# Redesigning a nanobody against a Pseudomonas reductase C-terminal domain-containing protein

Our target is a reductase C-terminal domain-containing protein from Pseudomonas: MPGFWSDQYDWSVQTVGVTTQPPPSASRALACGGRLLFYLDAQQRLQGACGLALGNSVAKDIKLCERLIVARTPLSVTMLNDPECSLKQLLRL

Our starting nanobody, numbered sequentially along the chain, is: EVQLVESGGGLVQAGESLRLSCAASGSISSFLAMGWYRQPPGKQREGVAAIFSNGDALYAESVKGRFAISKANAKNTVYLQMNSLRPEDTAVYYCKVFTFDDGYWGQGTQVTVSS

Predicted structure:
């Protein structure tokens, strides 16, 4: 059988933006079994994000977080904490 | 340099509990999470549980409800409480600190669960 083992059994950390201070203000569970932490500035804009998940499964979410950082839109902690609130929808305003 | 020291492994009977500890020492400029991997005999190393800096945790599906990860921030120490142990939990358990780079690994502690 081809491809018996892969990095998909190993957890990886991916980050974007500023994740050193302050502590994350919001987080959500991911369907893949990982988590995504959101770091907000004083104006409630996303300044950074950190994900830990199997293999590369968090990469899409981290890319969306990068776009949210660039957009500088104030974000609701309640919406960020809600895994049913798509990050892609947050980009659409 | 970061050093990780695991403790608490050993031999137990199925159904019993063990608590693993991992203390991190050295210069940790920042870490994102600490956690545990395990390598069962003849199998690949797999993630078991991890705890983020804010206290949020994640678990491998095979250990949910039986294992609990926690931390003591003042000591840079993470704990893995392993309840209702089964022979398939037999493995070398490794502590890991997740950083921006690849992170740091402990030397491993053996856990053996007899039937």
């Amino acid at each position: 059988m081809p491809g018996f083992w892969s990095d998909q059994y190993d957890w990886s950390v991916q980050t974007v933006g500023v994740t050193t201070q302050p502590p994350p203000s919001a987080s959500r569970a991911l369907a893949c079994g990982g988590r995504l932490l959101f770091y907000l500035d004083a104006q409630q804009r996303l300044q950074g994000a950190c994900g830990l998940a199997l293999g590369n499964s968090v990469a899409k979410d981290i890319k969306l977080c990068e776009r949210l950082i660039v957009a500088r839109t104030p974000l609701s902690v309640t919406m960020l904490n809600d895994p049913e609130c798509s990050l892609k929808q947050l980009l659409r305003l | 340099e970061v050093q990780l020291v695991e403790s608490g492994g050993g031999l137990v009977q199925a159904g019993e509990s063990l608590r693993l500890s991992c203390a991190a020492s050295g210069s940790i400029s920042s870490f994102l999470a600490m956690g545990w991997y395990r390598q069962p005999p003849g199998k690949q190393r797999e993630g078991v549980a991890a705890i983020f800096s804010n206290g949020d945790a994640l678990y491998a599906e095979s250990v949910k409800g039986r294992f609990a990860i926690s931390k003591a921030n003042a000591k840079n120490t993470v704990y893995l409480q392993m309840n209702s142990l089964r022979p398939e939990d037999t493995a070398v358990y490794y502590c890991k600190v997740f950083t921006f780079d690849d992170g740091y690994w402990g030397q491993g502690t053996q856990v053996t669960v007899s039937s």

Every structure and binding outcome here comes from computation, not measurement.

## 1. L58Y

Relative to the parent, our best design so far, L58Y weakens the predicted interaction. The binder's L58, in CDR2, rests against the target's W11, G34 and L52. With tyrosine there, the complex cannot be modelled reliably, so we have no new contacts to read. A larger ring with a polar tip may fit this nonpolar patch poorly.

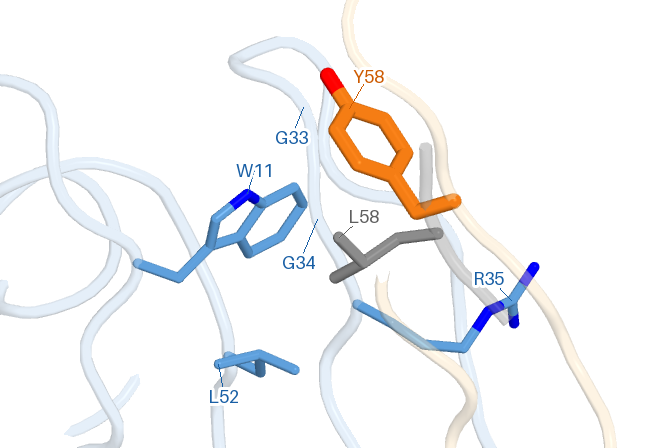
L58Y beside target W11, G34 and L52, with the old side chain gray, the new one orange and target residues blue. The close-ups each come from a single predicted structure, whose polar contacts are dashed; the discussion ignores those that don't recur across predictions.

## 2. F52Y

With F52Y in place, we expect the binder to bind worse. Its F52, also in CDR2, lies against target R35, L37 and L52, and the variant's placement is uncertain. We add only a hydroxyl, so perhaps that group lacks room or a hydrogen-bond partner.

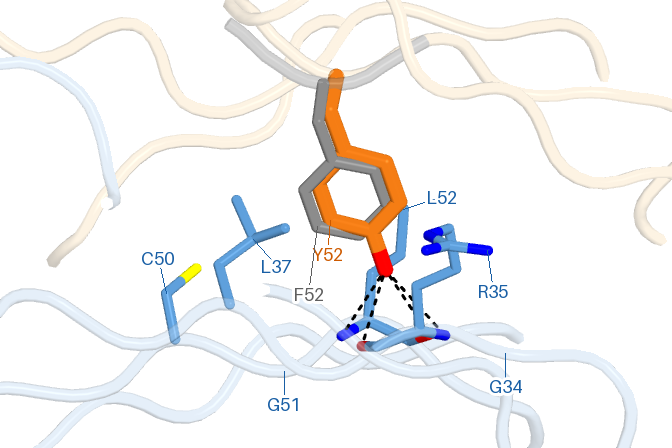
F52Y near target R35, L37 and L52.

## 3. D56N

The binding prediction for D56N is a loss. In CDR2, the binder's D56 hydrogen-bonds to target S27 and lies along R35, forming a salt bridge. Asparagine gives no dependable model. It keeps roughly the same shape but drops the charge, which suggests that the salt bridge matters.

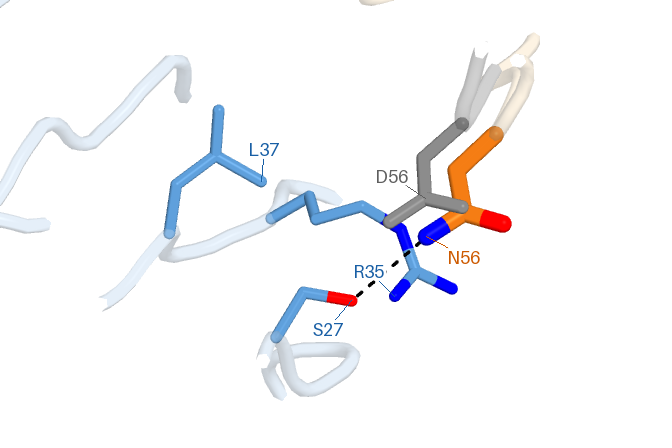
D56N near target S27 and R35.

## 4. L58Q and F98L

Together, L58Q and F98L are predicted to be highly detrimental to binding. The binder's F98, in CDR3, touches target W11, V13 and L52, sharing two partners with L58. We make one hydrophobic side chain polar and shrink the other, and no clear binding mode emerges. Either swap could be responsible.

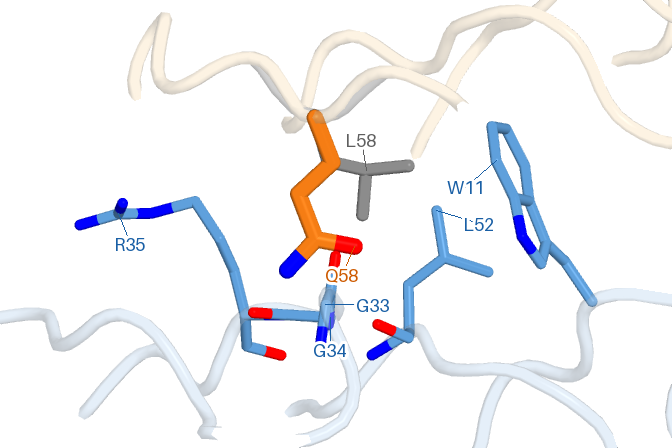
L58Q near target W11, G34 and L52, with the variant laid onto the earlier design's pose.

## 5. D56H

Compared with the parent, D56H makes the modelled interaction weaker. The geometry is unresolved, but histidine, like asparagine, offers no negative charge to target R35. Both replacements point toward keeping the aspartate.

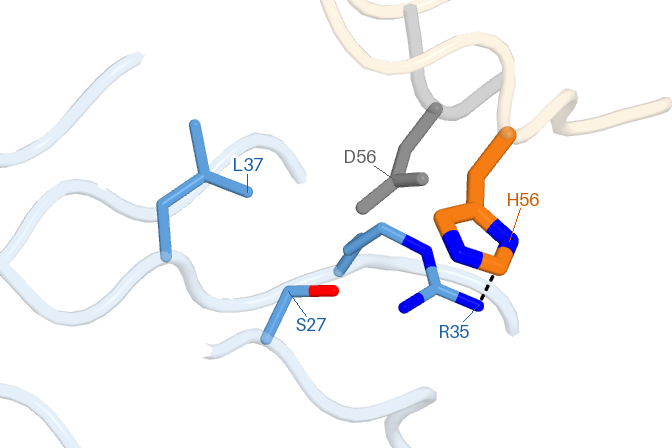
D56H beside target S27 and R35.

## 6. L58I and F98V

Put in L58I and F98V, and predicted binding is far worse, with no trustworthy placement. Both new side chains are hydrophobic, but they branch close to the backbone, and valine is much smaller than phenylalanine. The surface around target W11 seems to demand a particular shape, though we cannot divide the blame.

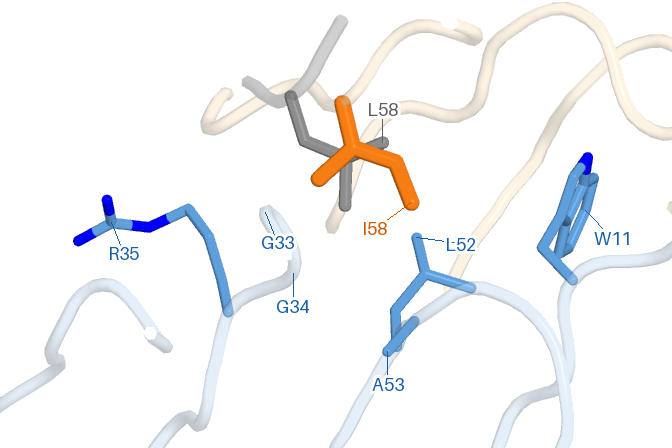
L58I near target W11, G34 and L52.

## 7. Y59V and F98M

For Y59V with F98M, the computed verdict is a loss. The binder's Y59, in CDR2, only grazes target W11, and the variant has no settled pose. The drop is smaller than for our earlier pairs involving F98. Flexible methionine might partly stand in for the ring, but the accompanying swaps differ too.

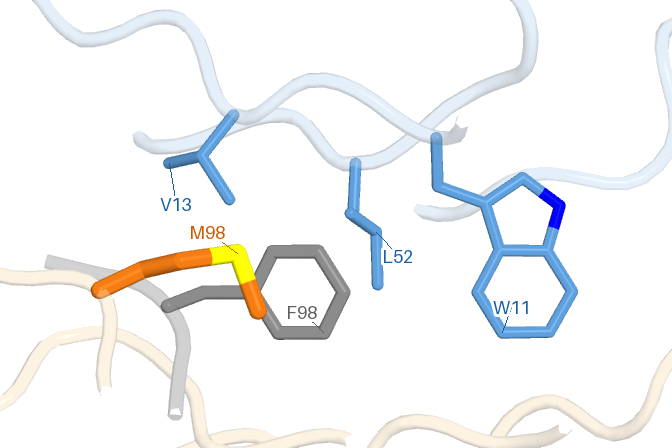
F98M beside target W11, V13 and L52.

## 8. F52W

Applied to this binder, F52W is predicted to hurt binding, and its position on the target is again unclear. Both tyrosine and tryptophan now fall below phenylalanine, so we might infer that space is limited among target R35, L37 and L52.

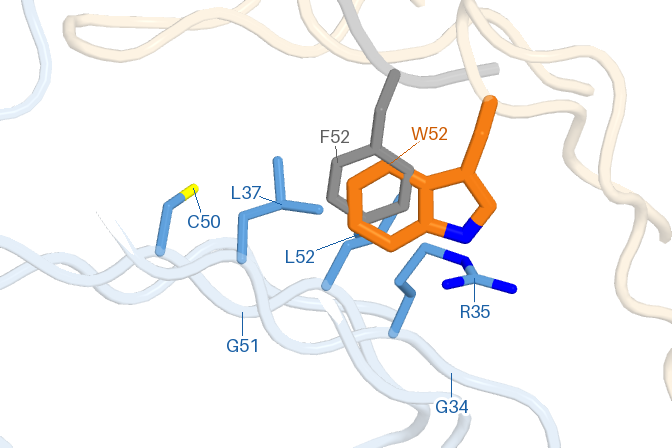
F52W near target R35, L37 and L52.

## 9. N54T and F98L

Against the parent, N54T with F98L makes the predicted interaction much weaker. The binder's N54, in CDR2, just brushes target P24, S27 and L37, while F98 makes substantial hydrophobic contact. We have no reliable structure, but F98L appears in two large losses, making it the likelier suspect.

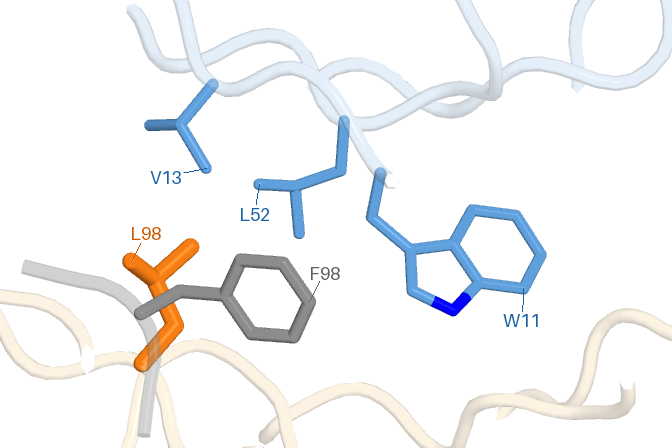
F98L beside target W11, V13 and L52.

## 10. F52L and N54Q

With F52L and N54Q, the binder is expected to bind better, and this becomes our parent. Leucine keeps the ring's contacts with target R35, L37 and L52, while the longer glutamine settles against target P24 and L37.

Elsewhere, the binder's L32, in CDR1, gains target T15. In the framework, E46 meets target Y9 and G47 forms a backbone hydrogen bond with it. Meanwhile, D56 loses its hydrogen bond to target S27, and F98 loses target L52. The interface may be reseating, and neither swap gets sole credit.

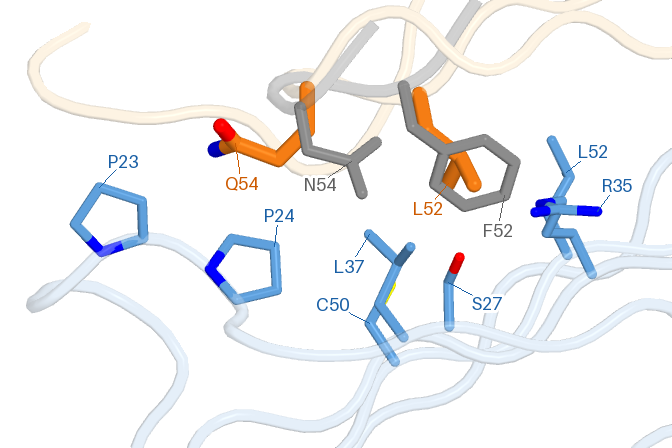
F52L and N54Q near target P24, R35, L37 and L52.

## 11. F98I

The prediction for F98I is a large loss. In this parent, the binder's F98 contacts target W11 and V13, and isoleucine leaves no convincing complex. Here we isolate the position: hydrophobicity alone is not enough, and the ring's reach or flat face probably matters.

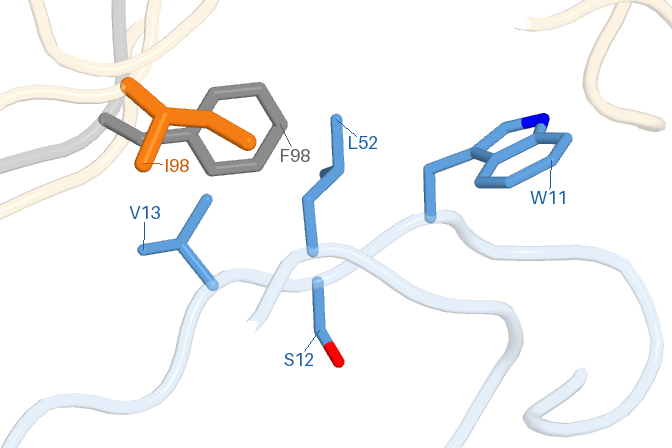
F98I beside target W11 and V13.

## 12. F100L

In this binder, F100L is predicted to help binding, so we carry it forward. The CDR3 phenylalanine touches target T15 and T20, whereas leucine keeps only T15. The binder's framework Q44 also gains target F4. A smaller side chain may sit more comfortably here, although the local contacts do not explain the gain.

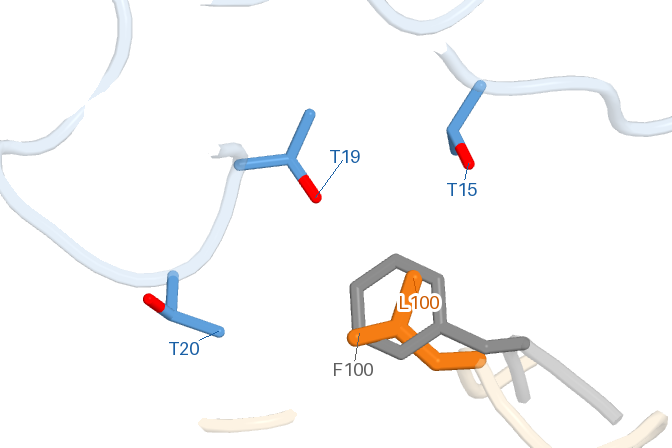
F100L near target T15, T19 and T20.

## 13. L52A, Q54T and G103S

Relative to the parent, L52A, Q54T and G103S strengthen the predicted interaction, and we keep all three. Alanine holds on to target L37 but gives up target R35 and L52. Threonine preserves the contacts with target P24 and L37. Binder position 103, in CDR3, has no lasting contact before or after, and Q44 loses target F4. These contacts offer no explanation, but evidently position 52 can do without bulk.

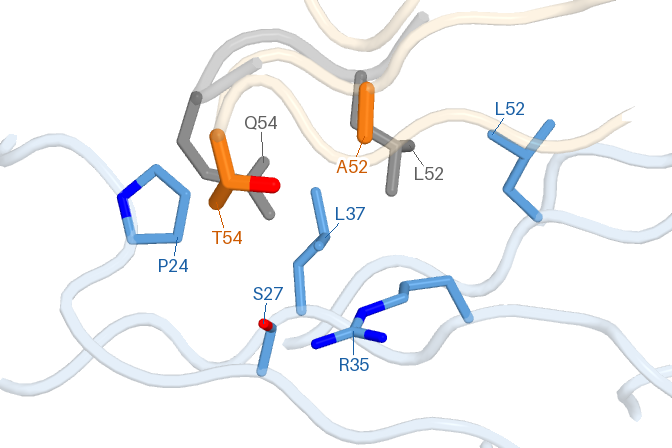
L52A and Q54T near target P24, R35, L37 and L52.

## 14. A50P, L58N and Y59L

With A50P, L58N and Y59L, we expect far worse binding. All three sit in CDR2, where A50 and L58 both touch target W11 and L52, and Y59 skims W11. Proline could distort the backbone, and asparagine puts a polar group on a greasy patch. Without a credible model, we cannot separate these possibilities.

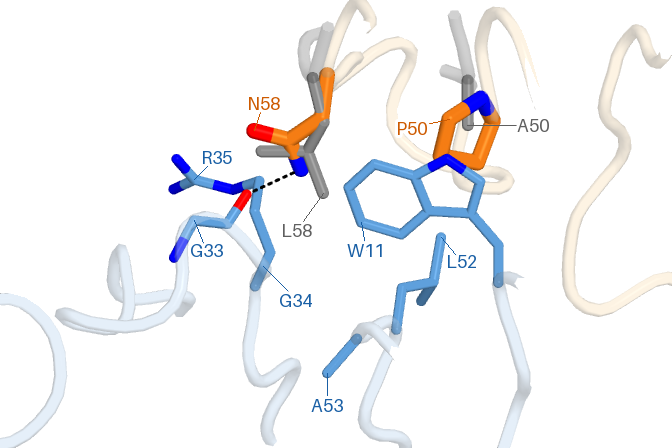
L58N and A50P near target W11, G34 and L52.

## 15. L32Y, S53G and L58F

The computed result for L32Y, S53G and L58F is a large loss. The binder's L32 nestles against target V13, T15 and C50, while S53, in CDR2, has only glancing contact with target P24, L37 and Y39. No pose is well supported. Two new rings may crowd the interface, or glycine may loosen the loop.

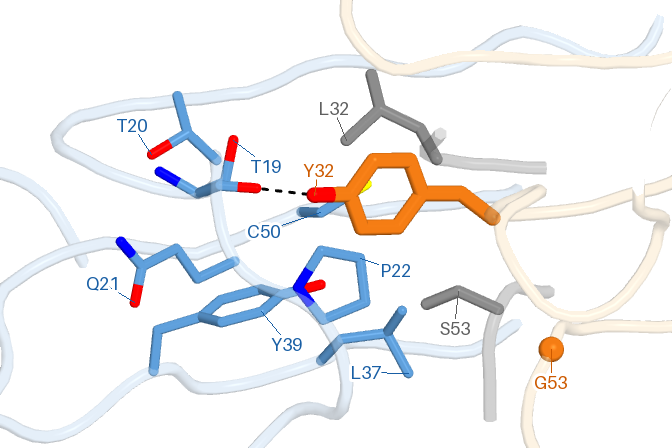
L32Y and S53G near target T20, L37, Y39 and C50.

## 16. A52L and T54N

Together, A52L and T54N are predicted to benefit binding, giving us a new parent. Leucine keeps target L37 and regains target L52. Asparagine, our starting residue, touches target L37 but loses P24. Restored hydrophobic contact is a plausible reason, though the two swaps come together.

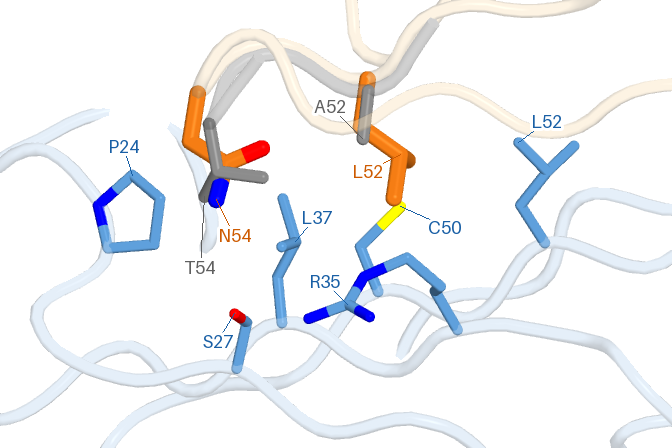
A52L and T54N near target P24, L37 and L52.

## 17. L52F and L58F

Compared with the parent, L52F and L58F make the modelled interaction far weaker. Both binder leucines touch target L52; position 52 also reaches L37, and position 58 reaches W11, G34 and R35. The variant cannot be placed with confidence. Two rings converging on one target residue may be too crowded, so we keep the leucines.

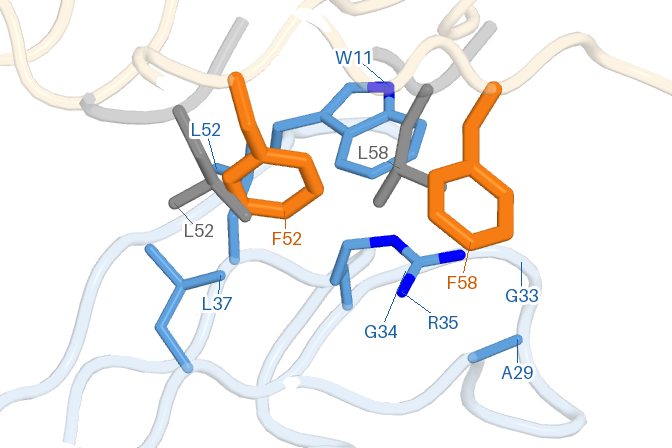
L58F and L52F near target W11, R35, L37 and L52.

## What this target wants

Our best design comes from round 16 and carries F52L, F100L and G103S: EVQLVESGGGLVQAGESLRLSCAASGSISSFLAMGWYRQPPGKQREGVAAILSNGDALYAESVKGRFAISKANAKNTVYLQMNSLRPEDTAVYYCKVFTLDDSYWGQGTQVTVSS

Its predicted binding is far better than the starting design's, and its interface is modelled with confidence.

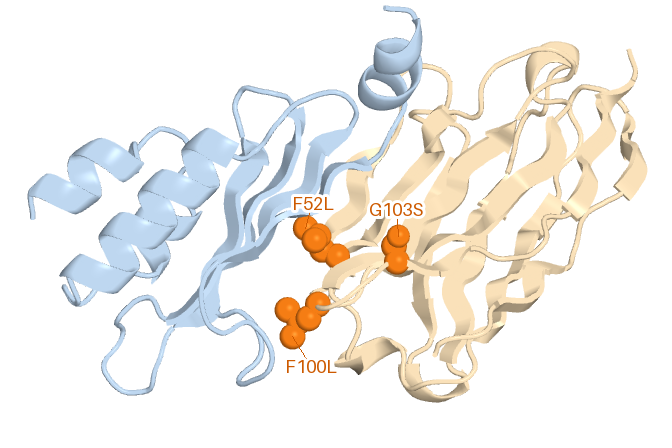
The whole final complex, with the target pale blue, the binder pale orange and side chains that differ from the start as orange spheres.

The predictions favor well-fitted hydrophobic side chains over the target's strands. On the binder, keep L58 against target W11, G34, R35 and L52, and F98 against target V13. Every variant changing either fares worse, although most carry other swaps too. Leucine is also favored at binder position 52, facing target L37 and L52, and over phenylalanine at 100.

The main polar preference is a negative charge at binder position 56, where aspartate pairs with target R35 and again hydrogen-bonds to S27 in the final model. Position 54 appears more permissive, and S103 has no isolated effect that we can claim.

The binder's L32 and A50 add hydrophobic contact, but we change them only in combinations. Its framework also contributes, untested by any swap: W36 and Y37 hydrogen-bond to target W11, Y37 also to D10, Q44 touches W5, and E46 and G47 engage Y9.

Finally, the predictions advise against larger rings at binder position 52, rings or polar groups at 58, losing the charge at 56, and trading away the aromatic ring at 98.